# Side-chain replacements in a minibinder against a Streptomyces SRPBCC family protein

A leucine projecting from a target helix marked the binding site, its side chain cradled between two helices of the starting binder. The target was an SRPBCC family protein from Streptomyces, and the binder was a 94-residue minibinder with three helices. All structures and effects were computed, and none was measured experimentally.

Target sequence: MSSLAVTATSHSSAPAALVYAALVDAESWPSWTSYYEVEWEWPAGIERPARVGDLRTIRSRLGGVCCRERIVEMVPDQRFSYEQAAGLFASHRGSVEVARVPHGGTDISWSATYRHTLPLLDKLRRRRLQVLVQDLASYANSIVSRHS

Starting binder sequence: DEDEEDEEDPNESGAERRRRRLLRRMIREVIDDLEDLYDDIENGKEDDTEEERENLLATARSFIRRFRRLRRGVRRHRVDLDDTEQYLLQFALF

Structure prediction before any mutation:
């Protein structure tokens, strides 16, 4: 079985810290992601910032759990990473990097690896990841606009 | 698009009917994404060789046909997804 590594990028006018804050704010994810088929759920009764080791559940709106992801890396204002702990296809990992650029704003790079891939599916995943990274940039932009 | 009507099943609960409609919507979204990707590949917007492009277009047409048939099946009754169909439907979300 082959594997896929894909990277999608976007740019936000927001500072890196603000973009990163959205990533680690678990409750914000449903409000900015375009994935209407699933819900991101964080552990019940935990109302604190995300930290390494936290387990989040991605639940299908059709019912049942699609997968669970564990937060595996958090470098403040720079990188947020997760990996699949349980689900339909184990061994998927995602990582989001944010980097301040010299002329203002933040470059966002969302990378993912997948198993059990087909050439056409690989292209679809890249496009879906591009939607996700753009959603994050757009959300961060909207927060900046409200502060002016 | 929601232009096709579900067939009635008097033994189906309201929750089951809602789940079926959601599944049909999810399948439609995958079809839309595949059609958009098909157009981009056909118009040379991807970095594919001519041979890769031909193979990808044939594959995309095949999956679009399969998902259209699946969506029609779900409209009538519950349809069991095979592993490939489930993989595409769920994995295309991530």
């Amino acid at each position: 079985m082959s594997s896929l590594a894909v990277t999608a990028t976007s740019h936000s006018s927001a500072p890196a810290a603000l973009v990163y804050a959205a990533l680690v704010d678990a409750e914000s994810w449903p409000s900015w992601t375009s994935y209407y088929e699933v819900e991101w759920e964080w552990p019940a009764g935990i109302e604190r910032p995300a930290r390494v080791g936290d387990l989040r559940t991605i639940r299908s709106r059709l019912g049942g759990v699609c997968c669970r992801e564990r937060i595996v890396e958090m470098v403040p204002d720079q990188r947020f990473s997760y990996e699949q702990a349980a689900g339909l296809f184990a061994s998927h990992r995602g990582s989001v990097e944010v980097a301040r650029v010299p002329h203002g704003g933040t470059d966002i790079s969302w990378s993912a690896t997948y198993r059990h891939t087909l050439p056409l599916l690989d292209k679809l995943r890249r496009r879906r990841l591009q939607v996700l990274v753009q959603d994050l940039a757009s959300y961060a932009n909207s927060i900046v606009s409200r502060h002016s | 698009d929601e232009d096709e009507e579900d067939e009635e099943d008097p033994n189906e609960s309201g929750a089951e009917r809602r789940r079926r409609r959601l599944l049909r919507r999810m399948i439609r979204e995958v079809i839309d994404d595949l059609e958009d990707l098909y157009d981009d590949i056909e118009n040379g917007k991807e970095d594919d060789t001519e041979e890769e492009r031909e193979n990808l277009l044939a594959t995309a047409r095949s999956f679009i046909r399969r998902f259209r048939r699946l969506r029609r099946g779900v409209r009538r009754h519950r349809v069991d997804l095979d592993d490939t169909e489930q993989y595409l439907l769920q994995f295309a979300l991530f």

That leucine was target Leu120. Nearby, target Lys123, Arg127 and Arg128 formed salt bridges with acidic binder residues, while the early part of binder helix 1 covered target Leu62. Each candidate was made from the best design so far, called the reference, and compared with it.

## Phe94Leu

Phe94, the last residue of the binder's terminal loop, rested against target Val38 and Ile58. The bottom line on Phe94Leu was improved predicted binding, and the candidate became the reference.

Leu94 kept both contacts, reached target Cys66 and made a backbone hydrogen bond to target Arg125, as did binder Phe91. In this pose, the smaller hydrophobic side chain may have let the tail settle closer to the target.

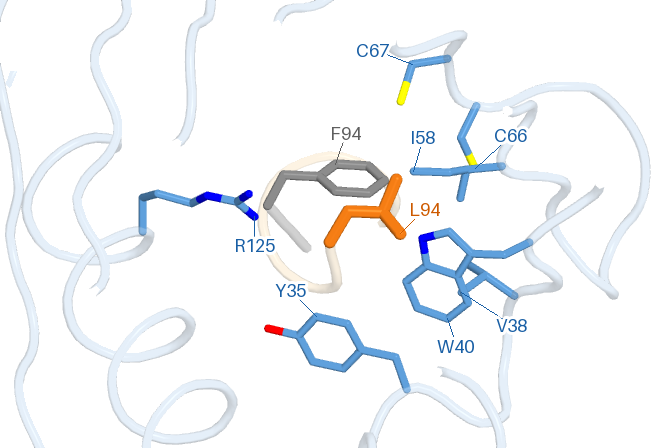
Phe94Leu near target Val38, Ile58, Cys66 and Arg125, with the old side chain in gray, the new one in orange and target residues in blue. Each close-up shows one of several predicted models, with close polar atoms joined by dashes; the description keeps to bonds found in a majority of the models.

## Glu7Val + Leu93Pro

Both binder positions lay in loops. Glu7 had no lasting target contact, and Leu93 only grazed target Tyr35 and Arg128. Following Glu7Val + Leu93Pro, the complex showed improved predicted binding, and both replacements were carried forward.

Val7 also found no stable partner. Pro93 nestled against target Arg128, Leu129 and Leu132, with a backbone hydrogen bond to target Tyr114. The pose shifted, bringing binder Leu22, Met26 and Glu29 onto target Tyr35. Proline restricts the backbone and may have shaped the tail to fit, although this candidate alone could not separate the two replacements.

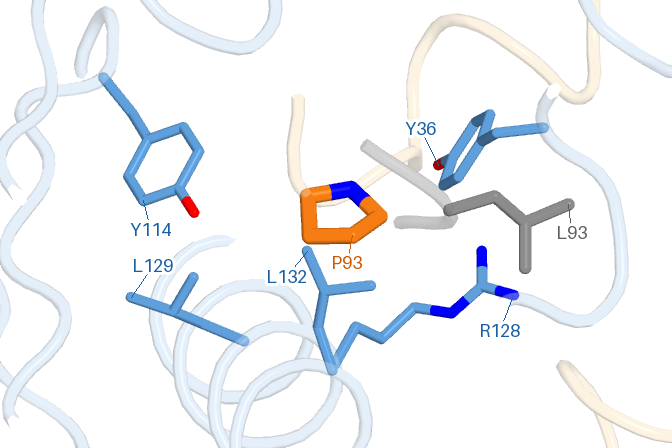
Leu93Pro near target Tyr114, Arg128, Leu129 and Leu132, with the old binder overlaid on the new pose.

## Leu23Tyr

Leu23, in binder helix 1, lay against target Leu62. Upon Leu23Tyr, the complex was predicted to form less readily, and the reference was kept.

Tyr23 made no persistent contact, and binder Met26 and Glu85 also lost their packing against target Leu62. The larger, more polar ring probably fitted poorly into the cluster around that leucine.

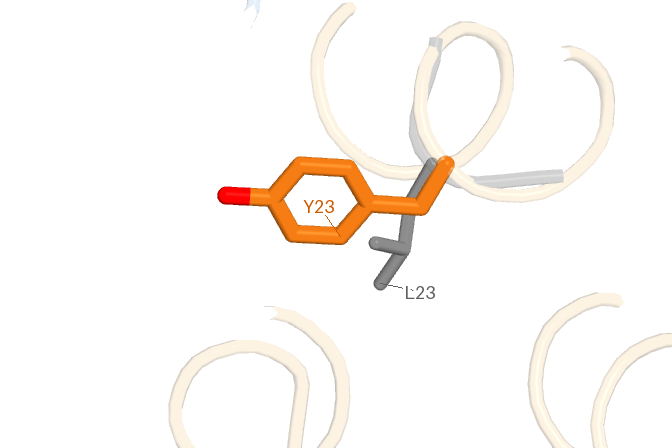
Leu23Tyr with the old binder overlaid on the new pose and no target residue near enough to be drawn.

## Leu89Asn

Leu89, in binder helix 3, touched target Gly64, Cys66 and Leu88. The takeaway for Leu89Asn was that predicted binding deteriorated, so leucine stayed.

Asn89 remained against target Cys66 and hydrogen-bonded to the backbone of target Val65 and Cys66. Binder helix 1, however, lost contacts with target Leu62 and Tyr35. The new hydrogen bonds apparently did not repay the lost nonpolar packing.

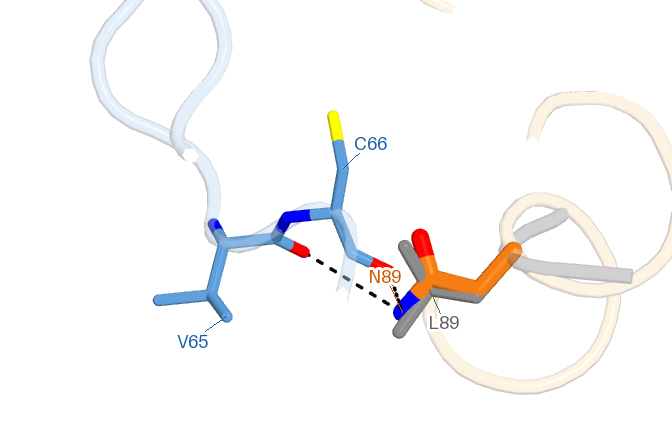
Leu89Asn near target Val65 and Cys66, with the old binder overlaid on the new pose.

## Glu85Phe + Phe91Met

In binder helix 3, Glu85 touched target Leu62 and hydrogen-bonded to target Ser60 and the Gly64 backbone. Binder Phe91 lay on target Leu121 and Leu124, with a backbone hydrogen bond to Arg128. The predicted affinity conferred by Glu85Phe + Phe91Met trailed that of the reference, and the pair was dropped.

Phe85 touched only target Cys66, and Met91 only target Leu121. A phenyl ring cannot replace a carboxylate's hydrogen bonds, and methionine offers less flat surface than phenylalanine. Either change could have been responsible.

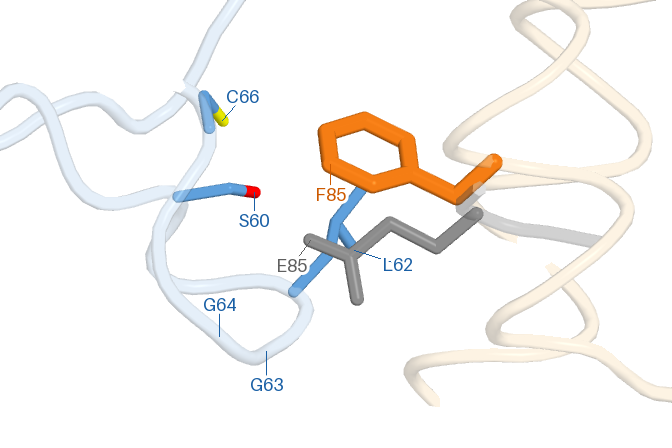
Glu85Phe near target Ser60, Leu62, Gly64 and Cys66.

## Glu85Gln + Leu89Phe

Binder Glu85 and Leu89, a helical turn apart, together faced the target segment from Ser60 to Cys66. With Glu85Gln + Leu89Phe, the modelled binder appeared to bind less tightly, and neither replacement was retained.

Gln85 touched target Val65 without the former hydrogen bonds, while the new phenylalanine spread over target Val65, Cys66, Cys67 and Phe89. Binder Leu22, Met26 and Glu29 lost target Tyr35. Broader packing by helix 3 may have come at the expense of helix 1, but neither replacement was tested alone.

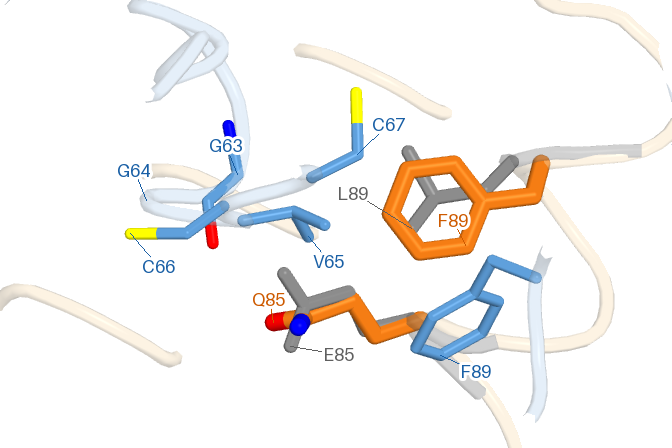
Glu85Gln + Leu89Phe near target Val65, Cys66, Cys67 and Phe89, with the old binder overlaid on the new pose.

## Leu22Met

Leu22, in binder helix 1, bridged target Tyr35, Arg61 and Leu62. The bottom line on Leu22Met was poorer predicted binding, and the reference stood.

Met22 lay against target Gly63 and Gly64 instead. Its neighbours lost contacts with target Leu62 and Tyr35, although residues farther along the helix gained some with target Leu120 and Leu124. Branched leucine probably held this end of the helix in place better than flexible methionine.

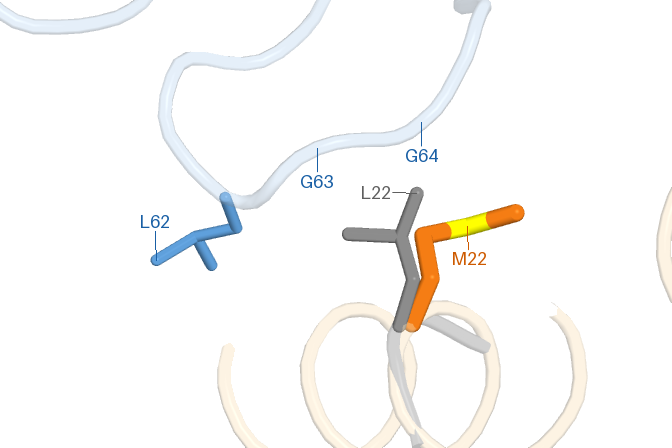
Leu22Met near target Leu62, Gly63 and Gly64, with the old binder overlaid on the new pose.

## Thr59Lys

Thr59, in binder helix 2, formed part of the cradle for target Leu120. Following Thr59Lys, the complex showed severely impaired predicted binding, and the candidate was discarded.

The binder adopted a different pose, in which Lys59 merely brushed target Gly87 and Leu88. A long, charged side chain was probably incompatible with the close nonpolar fit around target Leu120.

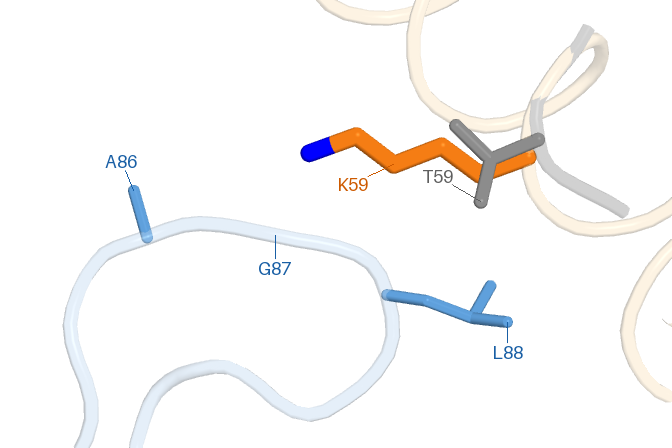
Thr59Lys near target Ala86, Gly87 and Leu88, with the old binder overlaid on the new pose.

## Glu85Arg

Binder Glu85 hydrogen-bonded to target Ser60 and the Gly64 backbone while touching Leu62. Upon Glu85Arg, the complex was predicted to form far less readily, so glutamate stayed.

The pose shifted, Arg85 only skimmed target Val65 and Cys66, and binder helix 1 lost contacts with target Leu62 and Tyr35. This part of the target probably suited a carboxylate, which accepts hydrogen bonds well. Consistent with that, neither phenylalanine nor glutamine had preserved those bonds in the paired candidates.

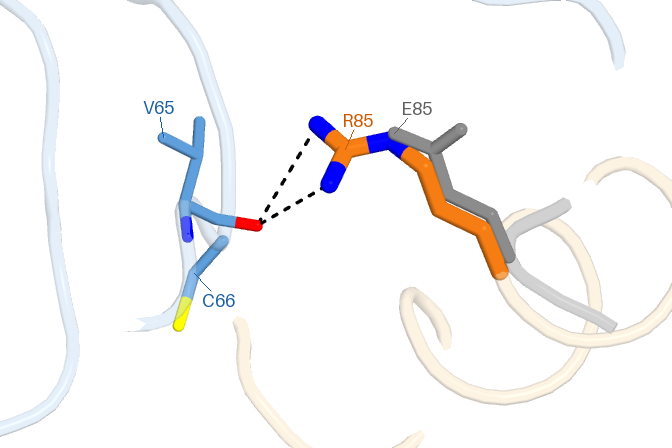
Glu85Arg near target Val65 and Cys66, with the old binder overlaid on the new pose.

## Arg19Leu + Leu89Met

Arg19, in binder helix 1, leaned on target Leu62, and binder Leu89 touched target Gly64, Cys66 and Leu88. The takeaway for Arg19Leu + Leu89Met was that computed binding deteriorated, leaving the reference unchanged.

In a shifted pose, Leu19 had no stable contact and Met89 scarcely reached target Cys66 and Gln84. Leucine may have been too short at position 19, or methionine poorly shaped for position 89; their effects could not be separated.

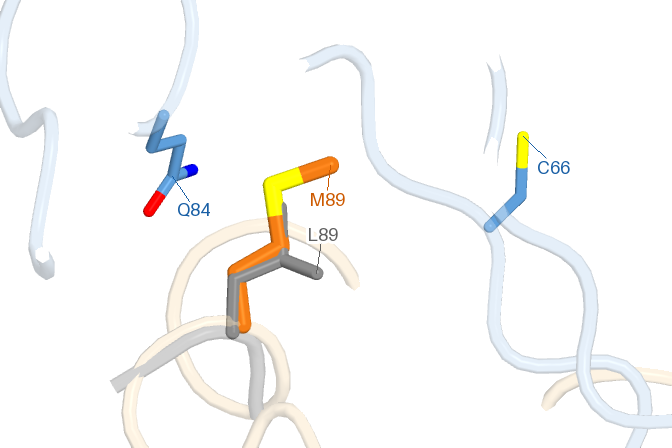
Leu89Met near target Cys66 and Gln84, with the old binder overlaid on the new pose.

## Leu94Phe

Since the shift that accompanied Glu7Val + Leu93Pro, binder Leu94 had sat among target Trp29, Tyr36 and Leu132. Leu94Phe restored the starting residue. The predicted affinity it conferred exceeded that of the reference, and this candidate became the new reference.

Phe94 kept those contacts, added target Ile58 and made backbone hydrogen bonds to target Gln84 and His92. Binder Arg25 also reached target Tyr35. Leucine had been favored in the earlier pose, but the tail now occupied a more aromatic pocket that a phenyl ring probably filled better. The preferred side chain thus seemed to depend on the pose.

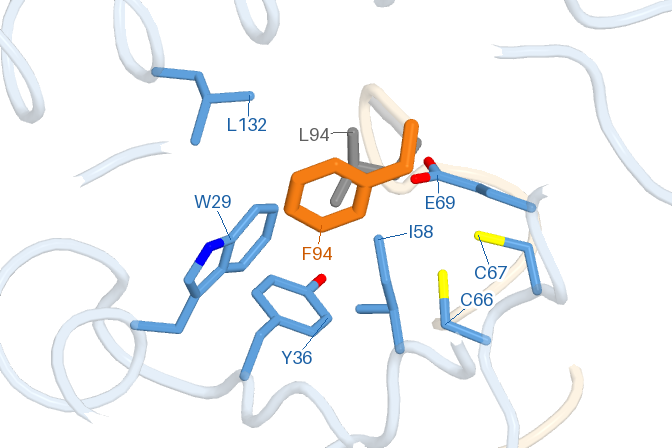
Leu94Phe near target Trp29, Tyr36, Ile58 and Leu132.

## Leu34Arg

Leu34, in binder helix 1, rested on target Leu124. With Leu34Arg, the binder was predicted to bind far less tightly, and leucine was retained.

No reliable pose emerged, so no contacts could be assigned to Arg34. Plausibly, the replacement put a positive charge against a hydrophobic patch already bordered by target Lys123, Arg127 and Arg128.

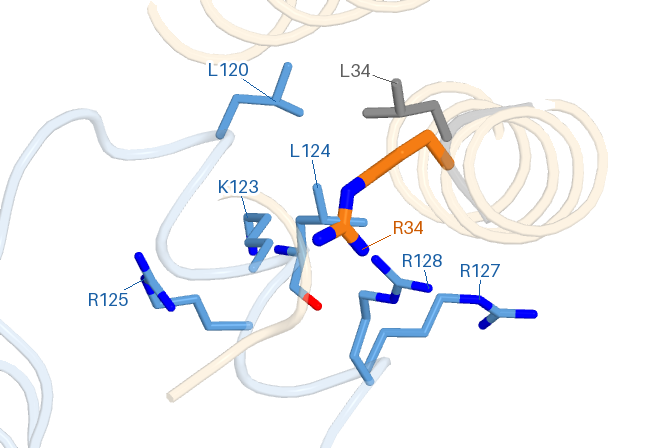
Leu34Arg overlaid on the earlier design's pose, near target Leu120, Lys123, Leu124, Arg127 and Arg128.

## Asp33Ala

Asp33, in binder helix 1, formed salt bridges with target Arg127 and Arg128. The bottom line on Asp33Ala was that predicted binding was essentially unaffected, and the reference kept its aspartate.

Ala33 made only glancing contact with target Leu124 and Arg127, while binder Glu46 gained a salt bridge to Arg127. Other acidic binder residues probably compensated, making this particular charge dispensable.

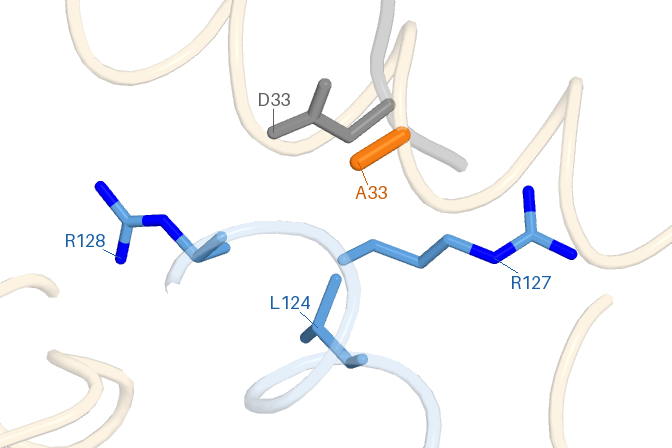
Asp33Ala near target Leu124, Arg127 and Arg128.

## Phe94Met

Binder Phe94 occupied the pocket lined by target Trp29, Tyr36, Ile58 and Leu132. Following Phe94Met, the modelled complex showed impaired binding, and phenylalanine stayed.

Met94 reached target Tyr82 and Trp110 but lost Ile58 and the backbone hydrogen bonds to Gln84 and His92. Binder helix 1 also lost packing against target Tyr35. Like leucine in this pocket, methionine seemed to position the terminus less well than the ring did.

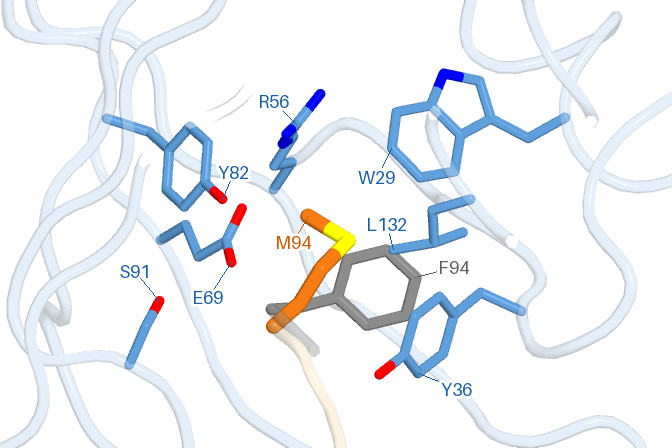
Phe94Met near target Trp29, Tyr36, Tyr82 and Leu132.

## Glu29Phe

Glu29, in binder helix 1, lay against target Tyr35 and hydrogen-bonded to it. Upon Glu29Phe, the complex was predicted to form much less readily, and the candidate was dropped.

Phe29 touched target Tyr35 and Leu62 without the hydrogen bond. Binder Arg19 and Leu23 lost target Leu62, and binder Leu22 lost target Tyr35. The bulky ring probably both removed a polar anchor and displaced its neighbours.

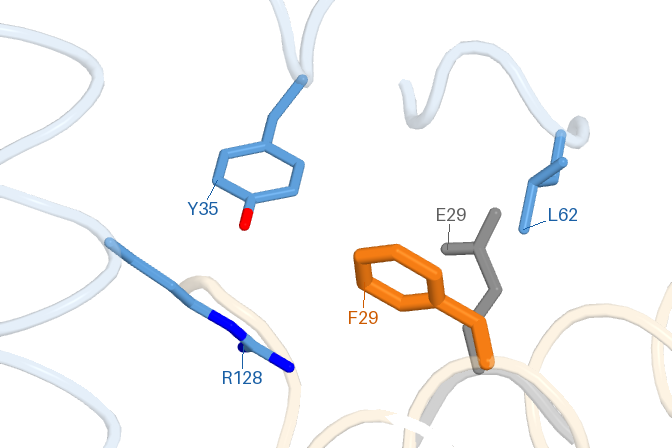
Glu29Phe near target Tyr35, Leu62 and Arg128, with the old binder overlaid on the new pose.

## Pro93Leu

Pro93, in the binder's tail, touched target Arg128, Leu129 and Leu132 and made a backbone hydrogen bond to target Tyr114. The takeaway for Pro93Leu was that predicted binding deteriorated sharply, so proline stayed.

The pose shifted, Leu93 made only a backbone hydrogen bond to target Tyr36, and binder helix 1 lost contacts with target Tyr35 and Leu62. Because binder Val7 remained, this reversal isolated position 93 and suggested that proline's rigid ring had driven the earlier paired gain.

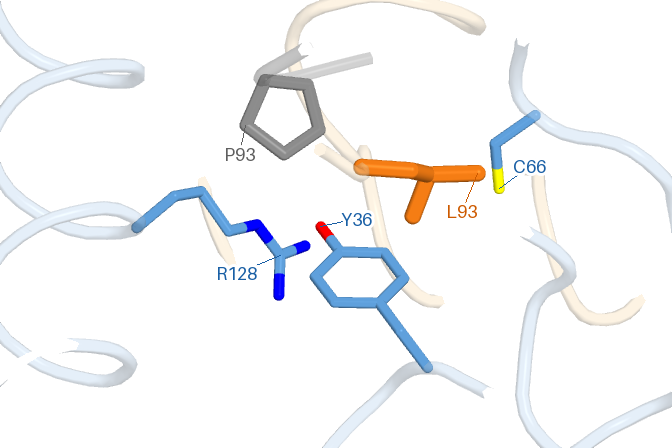
Pro93Leu near target Tyr36, Cys66 and Arg128, with the old binder overlaid on the new pose.

## The resulting design

The best design overall was the reference established by Leu94Phe. It differed from the start only by Glu7Val + Leu93Pro, yet its predicted binding was far better, and its interface was modelled with confidence.

Final binder sequence: DEDEEDVEDPNESGAERRRRRLLRRMIREVIDDLEDLYDDIENGKEDDTEEERENLLATARSFIRRFRRLRRGVRRHRVDLDDTEQYLLQFAPF

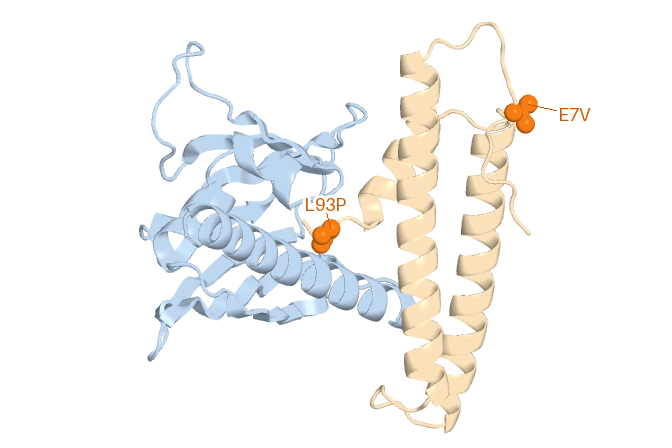
The whole final complex, with the target in pale blue, the binder in pale orange and the Glu7Val + Leu93Pro side chains as orange spheres.

## What the target wanted from a binder

The predictions favored a binder tail with proline at position 93, against target Arg128, Leu129 and Leu132. With that proline present, they favored phenylalanine at 94, in the pocket formed by target Trp29, Tyr36 and Ile58.

Around target Tyr35 and the Ser60 to Cys66 segment, they favored leucines at binder positions 22, 23 and 89 and hydrogen-bonding glutamates at 29 and 85. Binder Arg19 and Phe91 also made contacts but were replaced only in pairs. Against target Leu120 and Leu124, uncharged binder Thr59 and Leu34 were preferred. An acidic rim faced target Lys123, Arg127 and Arg128, though binder Asp33 was individually dispensable.

The predictions weighed most heavily against positive charge at binder positions 34, 59 and 85, phenylalanine at 29, and leucine in place of Pro93. New local contacts generally failed to help when helix 1 lost its hold on target Tyr35 and Leu62.